# Minibinder variants against an EthD family reductase

Target, an EthD family reductase: MGKTYTKRLGILRRKDGLTHEQFVDHWMNRHAPLCMKLPGLRRYSVNLVDRGRFPHFDYDGFSELWFDSEADLTAALQSEEGRTLLADLPNFAKDVSPILSVETQMLWP

Starting binder: MTEKKIRELVEIMRAYFKNSIASDEYKNLPTEEKERKLVLKHGFEFKLIGVENVDEVIRKVVREVVAEQ

The two are predicted to dock like this:
Amino acid sequence: MGKTYTKRLGILRRKDGLTHEQFVDHWMNRHAPLCMKLPGLRRYSVNLVDRGRFPHFDYDGFSELWFDSEADLTAALQSEEGRTLLADLPNFAKDVSPILSVETQMLWP
Amino acid sequence: MTEKKIRELVEIMRAYFKNSIASDEYKNLPTEEKERKLVLKHGFEFKLIGVENVDEVIRKVVREVVAEQ
């Protein structure tokens, strides 16, 4: 049985008025560096949806944040870094769907 | 949590909900439905990070944003 994490997904729709390039640029070059400062963050990925091939999927991307526990996630979001991160989302997203899950890593190299 | 930090969280909510409420998913819904959906979507996380009485706080912010539209 693999290691488990508390995992937070952030599922995003691009803010109206931004081009795809502007949305990606802000996420990769402004938002992600803020996320990487979160205390207790173990792993982090950003996933961009290919909307051209999947026009029926109504989201532009999602992030995955891994913490050792829900308590660690809570502490990260309550930190100054967490508030700064959360405050940045409206600059490039019109909708954010936060999801918590418990990830069990079943097959990892 | 300090009153200053709580006010900062409420202003973050306002910015989030302003964007969401203007979107196609929400803009034509009755205000009570906007409130209900945004409580369901965001309530757990804002409660987790320290907002007390989170359902009513979200509903109040939603009503204020709608009134500004």

All structures and outcomes were computed rather than measured, with each effect judged by how a structure prediction model rated the interface.

## 1. F44L

F44L ranked about the same as the starting design, which remained the current lead. In the binder's second helix, F44 rested against target L100, which the smaller leucine hardly reached. Binder L9 meanwhile gained a contact with target R83. The aromatic ring appeared dispensable in this background.

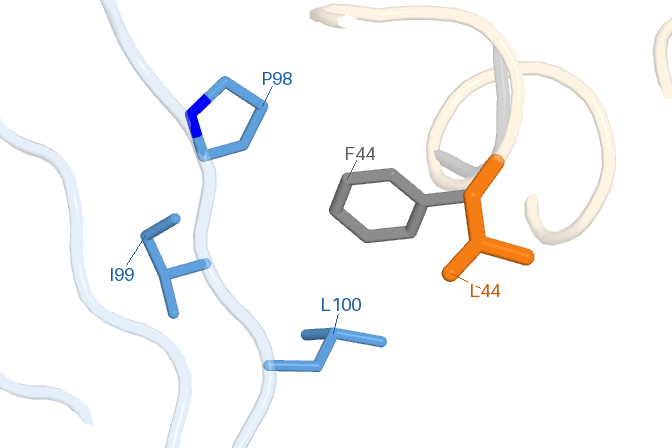
F44L beside target P98, I99 and L100, with the old side chain in gray, the new one in orange and target residues in blue. Only one of the repeated predictions is pictured each time, with dashes for its possible hydrogen bonds; the discussion ignores those that don't recur across predictions.

## 2. A15V/Y16E

A15V/Y16E ranked far worse, and the binder could not be placed with confidence. Both original first-helix residues lay against target P90, and Y16 also touched target L89 and hydrogen-bonded to the L86 backbone. A carboxylate would plausibly suit this nonpolar patch poorly, though the bulkier valine may have contributed.

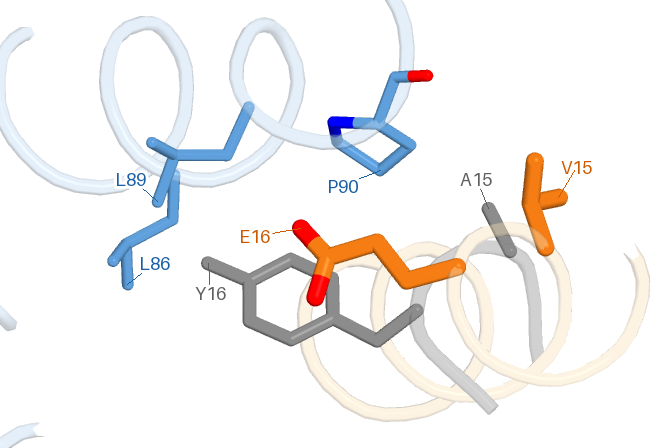
A15V/Y16E laid onto the earlier design's pose, near target L86, L89 and P90.

## 3. E25D/K41L/L48V

E25D/K41L/L48V was predicted to bind more weakly. In the second helix, leucine at 41 still touched target S97 but lost the lysine's hydrogen bond to it and its salt bridge with target D95. V48 kept target T74 while losing E70 and a backbone hydrogen bond to Q78. In the binder's loop, D25 preserved the salt bridge with target R13 but sat near the like charge of D58 instead of D95. The lost polar bonds were a likely cost, although no mutation was tested alone.

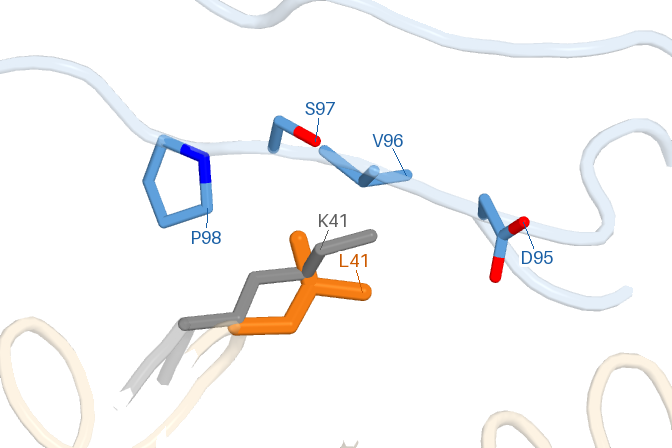
K41L with target D95, V96, S97 and P98.

## 4. H42D

The single mutation H42D ranked far worse and left the binding pose uncertain. H42, in the second helix, only grazed target V96 and P98, so its contacts did not explain the size of the loss. A negative charge may have been costly beside these nonpolar residues, or aspartate may have weakened the helix.

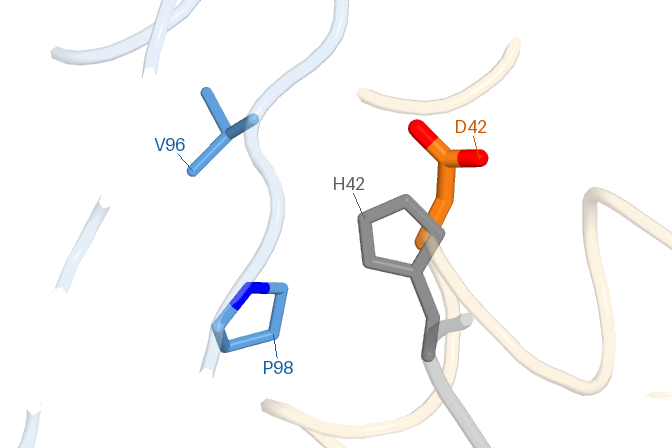
H42D next to target V96 and P98.

## 5. I12V/S20R/S23Y

With I12V/S20R/S23Y, the design was predicted to bind worse. In the first helix, V12 kept the contacts with target L86 and A87, while R20 traded a hydrogen bond to the target K94 backbone for a salt bridge with D95. Loop residue Y23 settled against target K94, but binder N19 lost its contact there and its hydrogen bond to the target A93 backbone. Disturbed backbone bonds or the smaller side chain at 12 could have outweighed the gains.

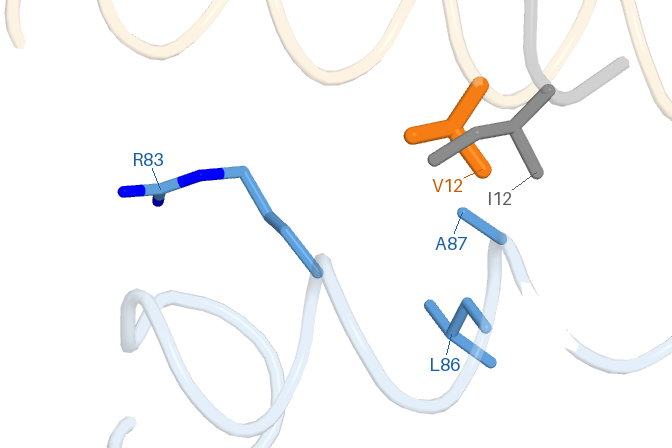
I12V facing target R83, L86 and A87.

## 6. I49L

I49L left the ranking essentially unchanged and was not kept. At the end of the second helix, I49 touched target L77 and made a backbone hydrogen bond to Q78. Leucine lost that bond but lay against target L77, Q78 and L86, apparently an even exchange.

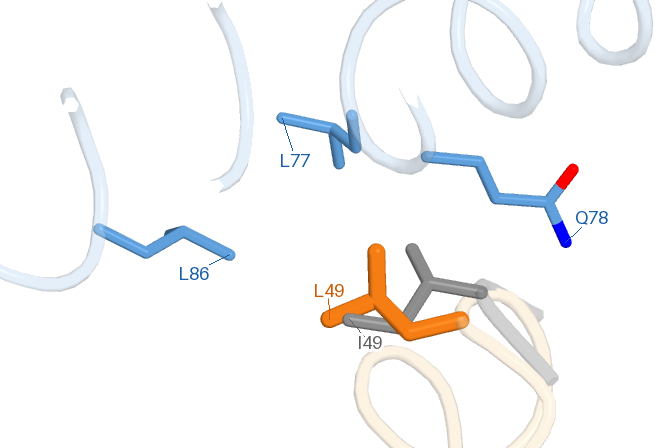
I49L among target L77, Q78 and L86.

## 7. I49E

I49E ranked worse than the current lead. Glutamate reached target L77 and L86, and the backbone hydrogen bond to Q78 disappeared. Because leucine had lost the same bond without penalty, the likelier cause was the cost of holding a charge against two target leucines.

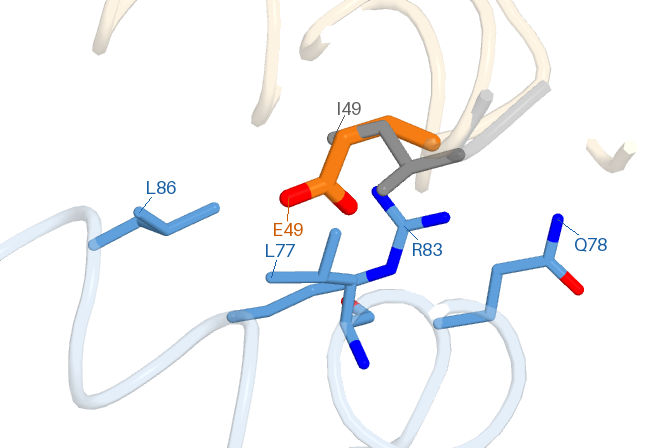
I49E with target L77, Q78, R83 and L86.

## 8. E25R

E25R was predicted to bind more tightly and became the current lead. The loop glutamate had paired with target R13 but sat close to the acidic D95. Arginine formed salt bridges with target D58 and D95 and hydrogen-bonded to Y59 and the D58 backbone. It lay against the like-charged target R13, but binder D24 took over that salt bridge. Elsewhere, binder H42 gained a hydrogen bond to the target V96 backbone, and binder S20 lost its bond to target K94. A long, positive side chain seemed the better match for the two aspartates.

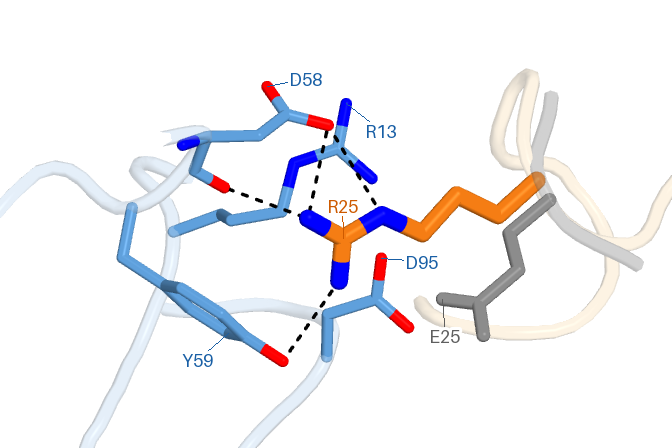
E25R amid target R13, D58, Y59 and D95.

## 9. E8D/I12M

E8D/I12M ranked worse than the new lead. Shortening the first-helix acid at 8 removed its salt bridge with target R83 and left it without a lasting partner. M12 met target L86 and A87 as isoleucine had. The lost bridge offered the simplest explanation, but a cost from the more flexible methionine could not be excluded.

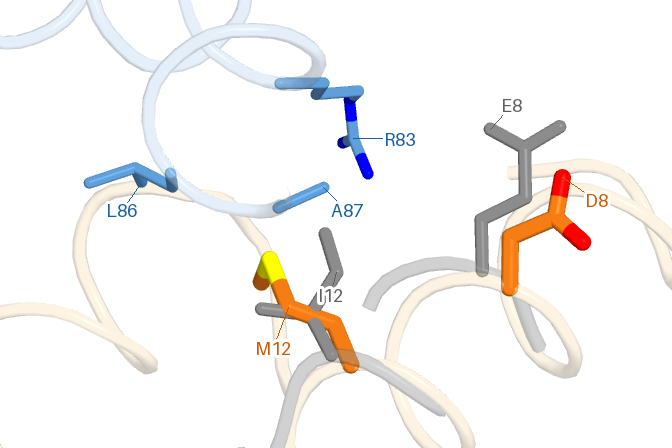
E8D/I12M alongside target R83, L86 and A87.

## 10. Y26K

Y26K was predicted to bind far more weakly, and no reliable pose emerged. The loop tyrosine had only marginal contact with target D95, too little to account for the result. Its ring may have supported the binder's own fold and so positioned the loop.

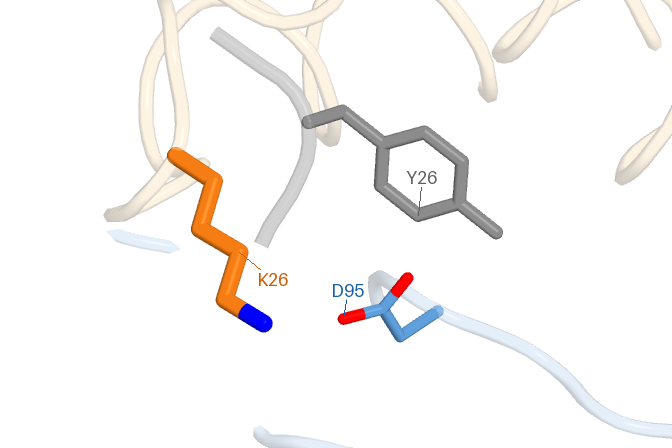
Y26K superimposed on the earlier design's pose, near target D95.

## 11. A15G

A15G made no appreciable difference to the ranking, and the lead kept alanine. Removing the methyl group all but ended this first-helix contact with target P90, and binder F44 lost touch with target I99. Neither contact seemed to contribute much.

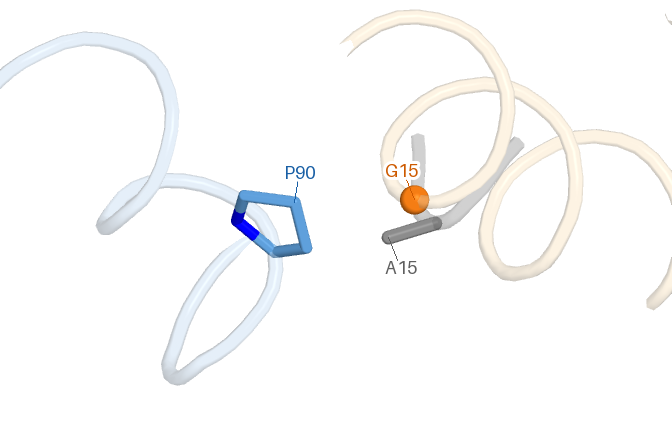
A15G opposite target P90.

## 12. Y16M/R25I

Y16M/R25I ranked better, and both mutations were carried forward. M16 gave up the tyrosine's hydrogen bond to target L86 and its contact with L89, but kept P90 and reached V96. I25 lay against target R13 and D95 without the arginine's polar network or its repulsion from R13. Binder S20 regained hydrogen bonding with the target K94 backbone. Flexible methionine may have let the first helix sit better, but the two mutations were not separated.

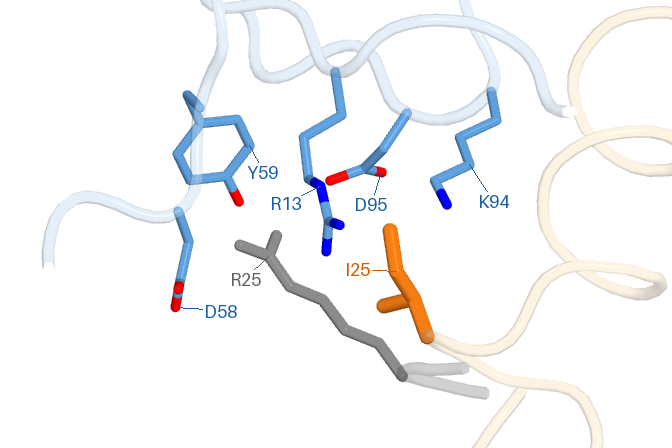
R25I with target R13, D58, Y59, K94 and D95.

## 13. M16F

Predicted binding weakened with M16F. Phenylalanine touched target L89 and P90, as tyrosine had, and missed V96, while binder F44 lost target I99. This suggested that a flexible chain fitted the patch better than a rigid ring, and that hydrophobicity alone was not enough.

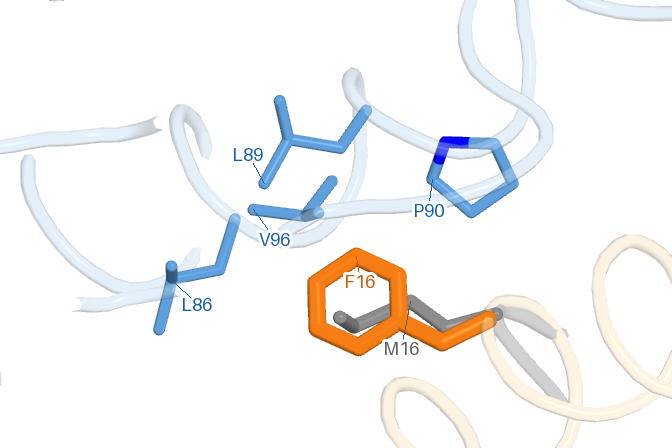
M16F against target L86, L89, P90 and V96.

## 14. I12F/N19Q/G50N

I12F/N19Q/G50N ranked far worse, with no dependable placement of the binder. I12 had fitted against target R83, L86 and A87, and N19 had hydrogen-bonded to the target backbone at P90 and A93. G50, just past the second helix, had only brushed target Q78. Crowding by the ring, an overlong amide or lost glycine flexibility could each have been responsible.

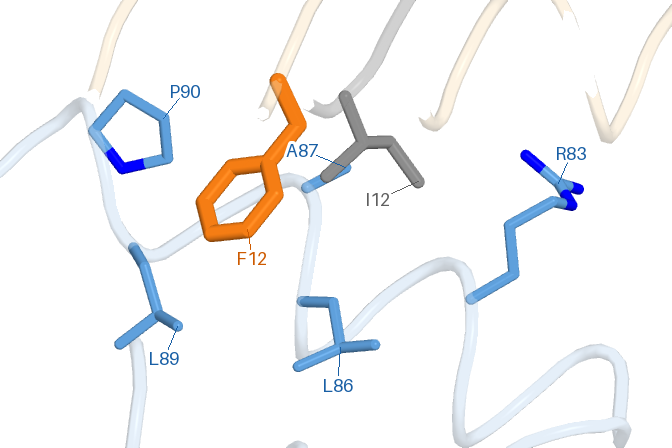
I12F near target R83, L86, A87, L89 and P90.

## 15. L9W/I25Q

L9W/I25Q ranked about level with the current lead and was not adopted. In the first helix, W9 left target R83 to touch L86 and hydrogen-bond to the L77 backbone. Q25 replaced the isoleucine's contacts with a hydrogen bond to target R13. Binder M16 reached more of the target, but binder E8 lost its salt bridge with target R83, and binder H42 its bond to target V96. Gains and losses may have cancelled.

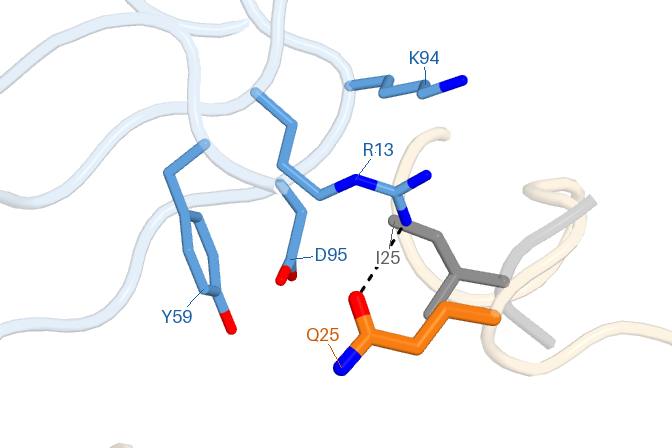
I25Q beside target R13, Y59, K94 and D95.

## 16. L9V/S20A/I25R

L9V/S20A/I25R was predicted to bind better and took over as the current lead. R25 recovered its salt bridges with target D58 and D95 and its hydrogen bonds to Y59 and the D58 backbone. V9 still touched target R83. A20 lost the serine's side-chain bond but kept the backbone-to-backbone hydrogen bond with target K94. Binder L48 also exchanged target E70 for L77 and Q78. Restoring the arginine network alongside M16 was a plausible source of the gain, though the two smaller side chains may have shared in it.

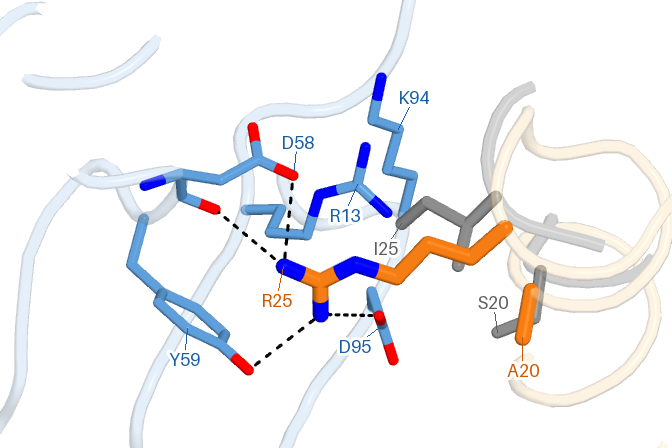
I25R and S20A with target R13, D58, Y59, K94 and D95.

## 17. I12L

I12L was predicted to bind more weakly. Leucine kept target L86 and A87 but lost R83, and binder M16, a helical turn away, lost target P90. Since the two side chains are the same size, the fit probably depended on the shape of isoleucine.

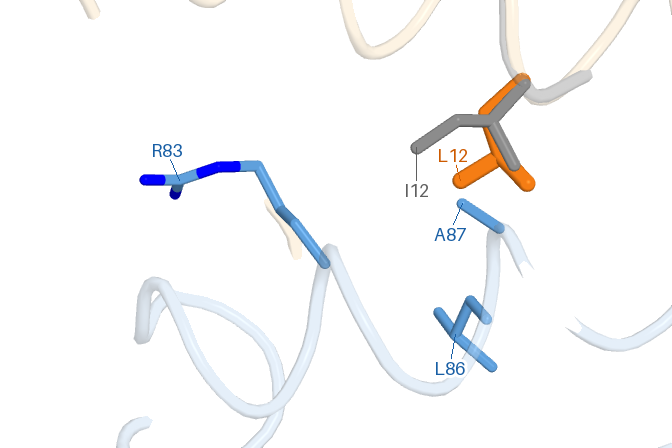
I12L next to target R83, L86 and A87.

## 18. A15G

Applied to the newer lead, A15G again ranked about the same and was left out. Contact with target P90 faded as before. Agreement in two backgrounds suggested that this methyl group added little.

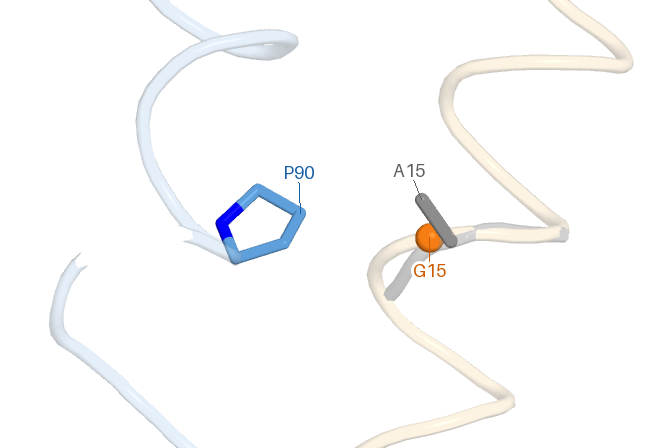
A15G and the neighboring target residue P90.

## 19. K5R/F46R

K5R/F46R ranked worse, leaving the lead unchanged. Near the start of the first helix, R5 lay against the like-charged target R83 just as lysine had. In the second helix, R46 largely lost the phenylalanine's contact with target L86. Binder V9 and L48 also parted from target R83 and L77, respectively. Putting a charge in place of the hydrophobic ring was the likelier cause, though it was not tested separately.

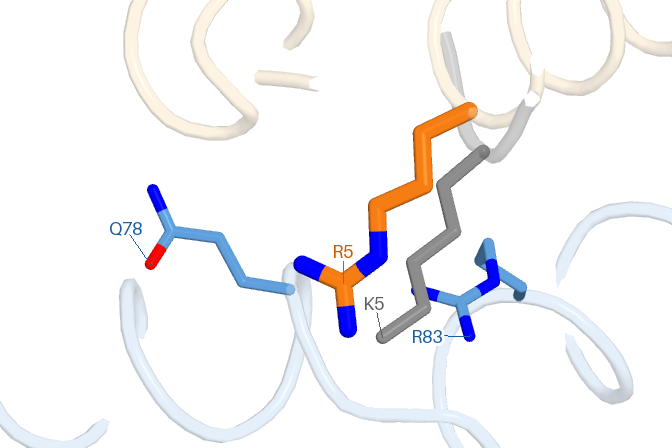
K5R near target Q78 and R83.

## The final design and what the predictions favored

The best design was variant 16, which carried L9V/Y16M/S20A/E25R relative to the start. It ranked far better than the starting design, and its interface was predicted with confidence.

Final binder: MTEKKIREVVEIMRAMFKNAIASDRYKNLPTEEKERKLVLKHGFEFKLIGVENVDEVIRKVVREVVAEQ

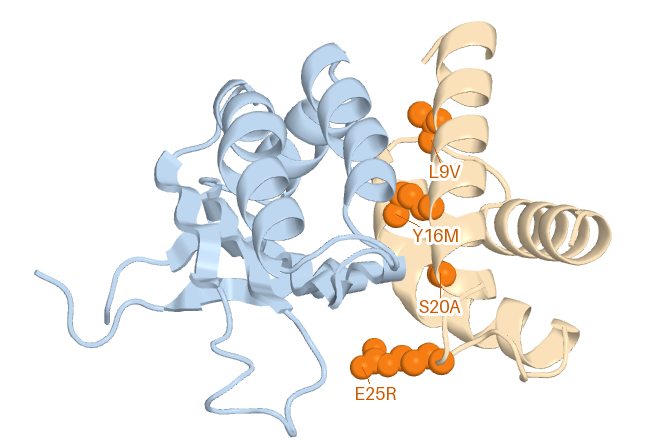
The final complex, with the target in pale blue, the binder in pale orange and the side chains that differ from the start as orange spheres.

Along the target helix from R83 to P90, the predictions favored nonpolar side chains of particular shapes: isoleucine at binder position 12 and methionine at 16. Every variant that replaced I12 ranked worse, although only leucine was tested alone. The best design flanked these with E8, paired with target R83, and with N19 and a small residue at 20, hydrogen-bonded to the target backbone at P90, A93 and K94. Binder position 15 accepted alanine or glycine.

In the binder's loop, the predictions favored arginine over glutamate at 25, where it reached target D58, Y59 and D95 while binder D24 paired with target R13. Isoleucine and glutamine were tolerated at 25 in combination with other mutations, so arginine appeared useful without being essential.

In the second helix, the best design retained salt bridges from binder K41 to target D95 and from binder E45 to target R8, the latter untested. Hydrophobic residues at binder positions 46, 48 and 49 covered target L86 and L77, and leucine served about as well as the original residue at 44 or 49.

The predictions argued against a charge facing these nonpolar patches, directly at binder position 49 and, in combined variants, at 16 and 46. They also disfavored phenylalanine at 16 and variants that shortened E8 or removed the charge of K41. Finally, they favored keeping binder Y26 and H42: each had little target contact when it was replaced, yet Y26K and H42D caused the largest predicted losses of any single mutations.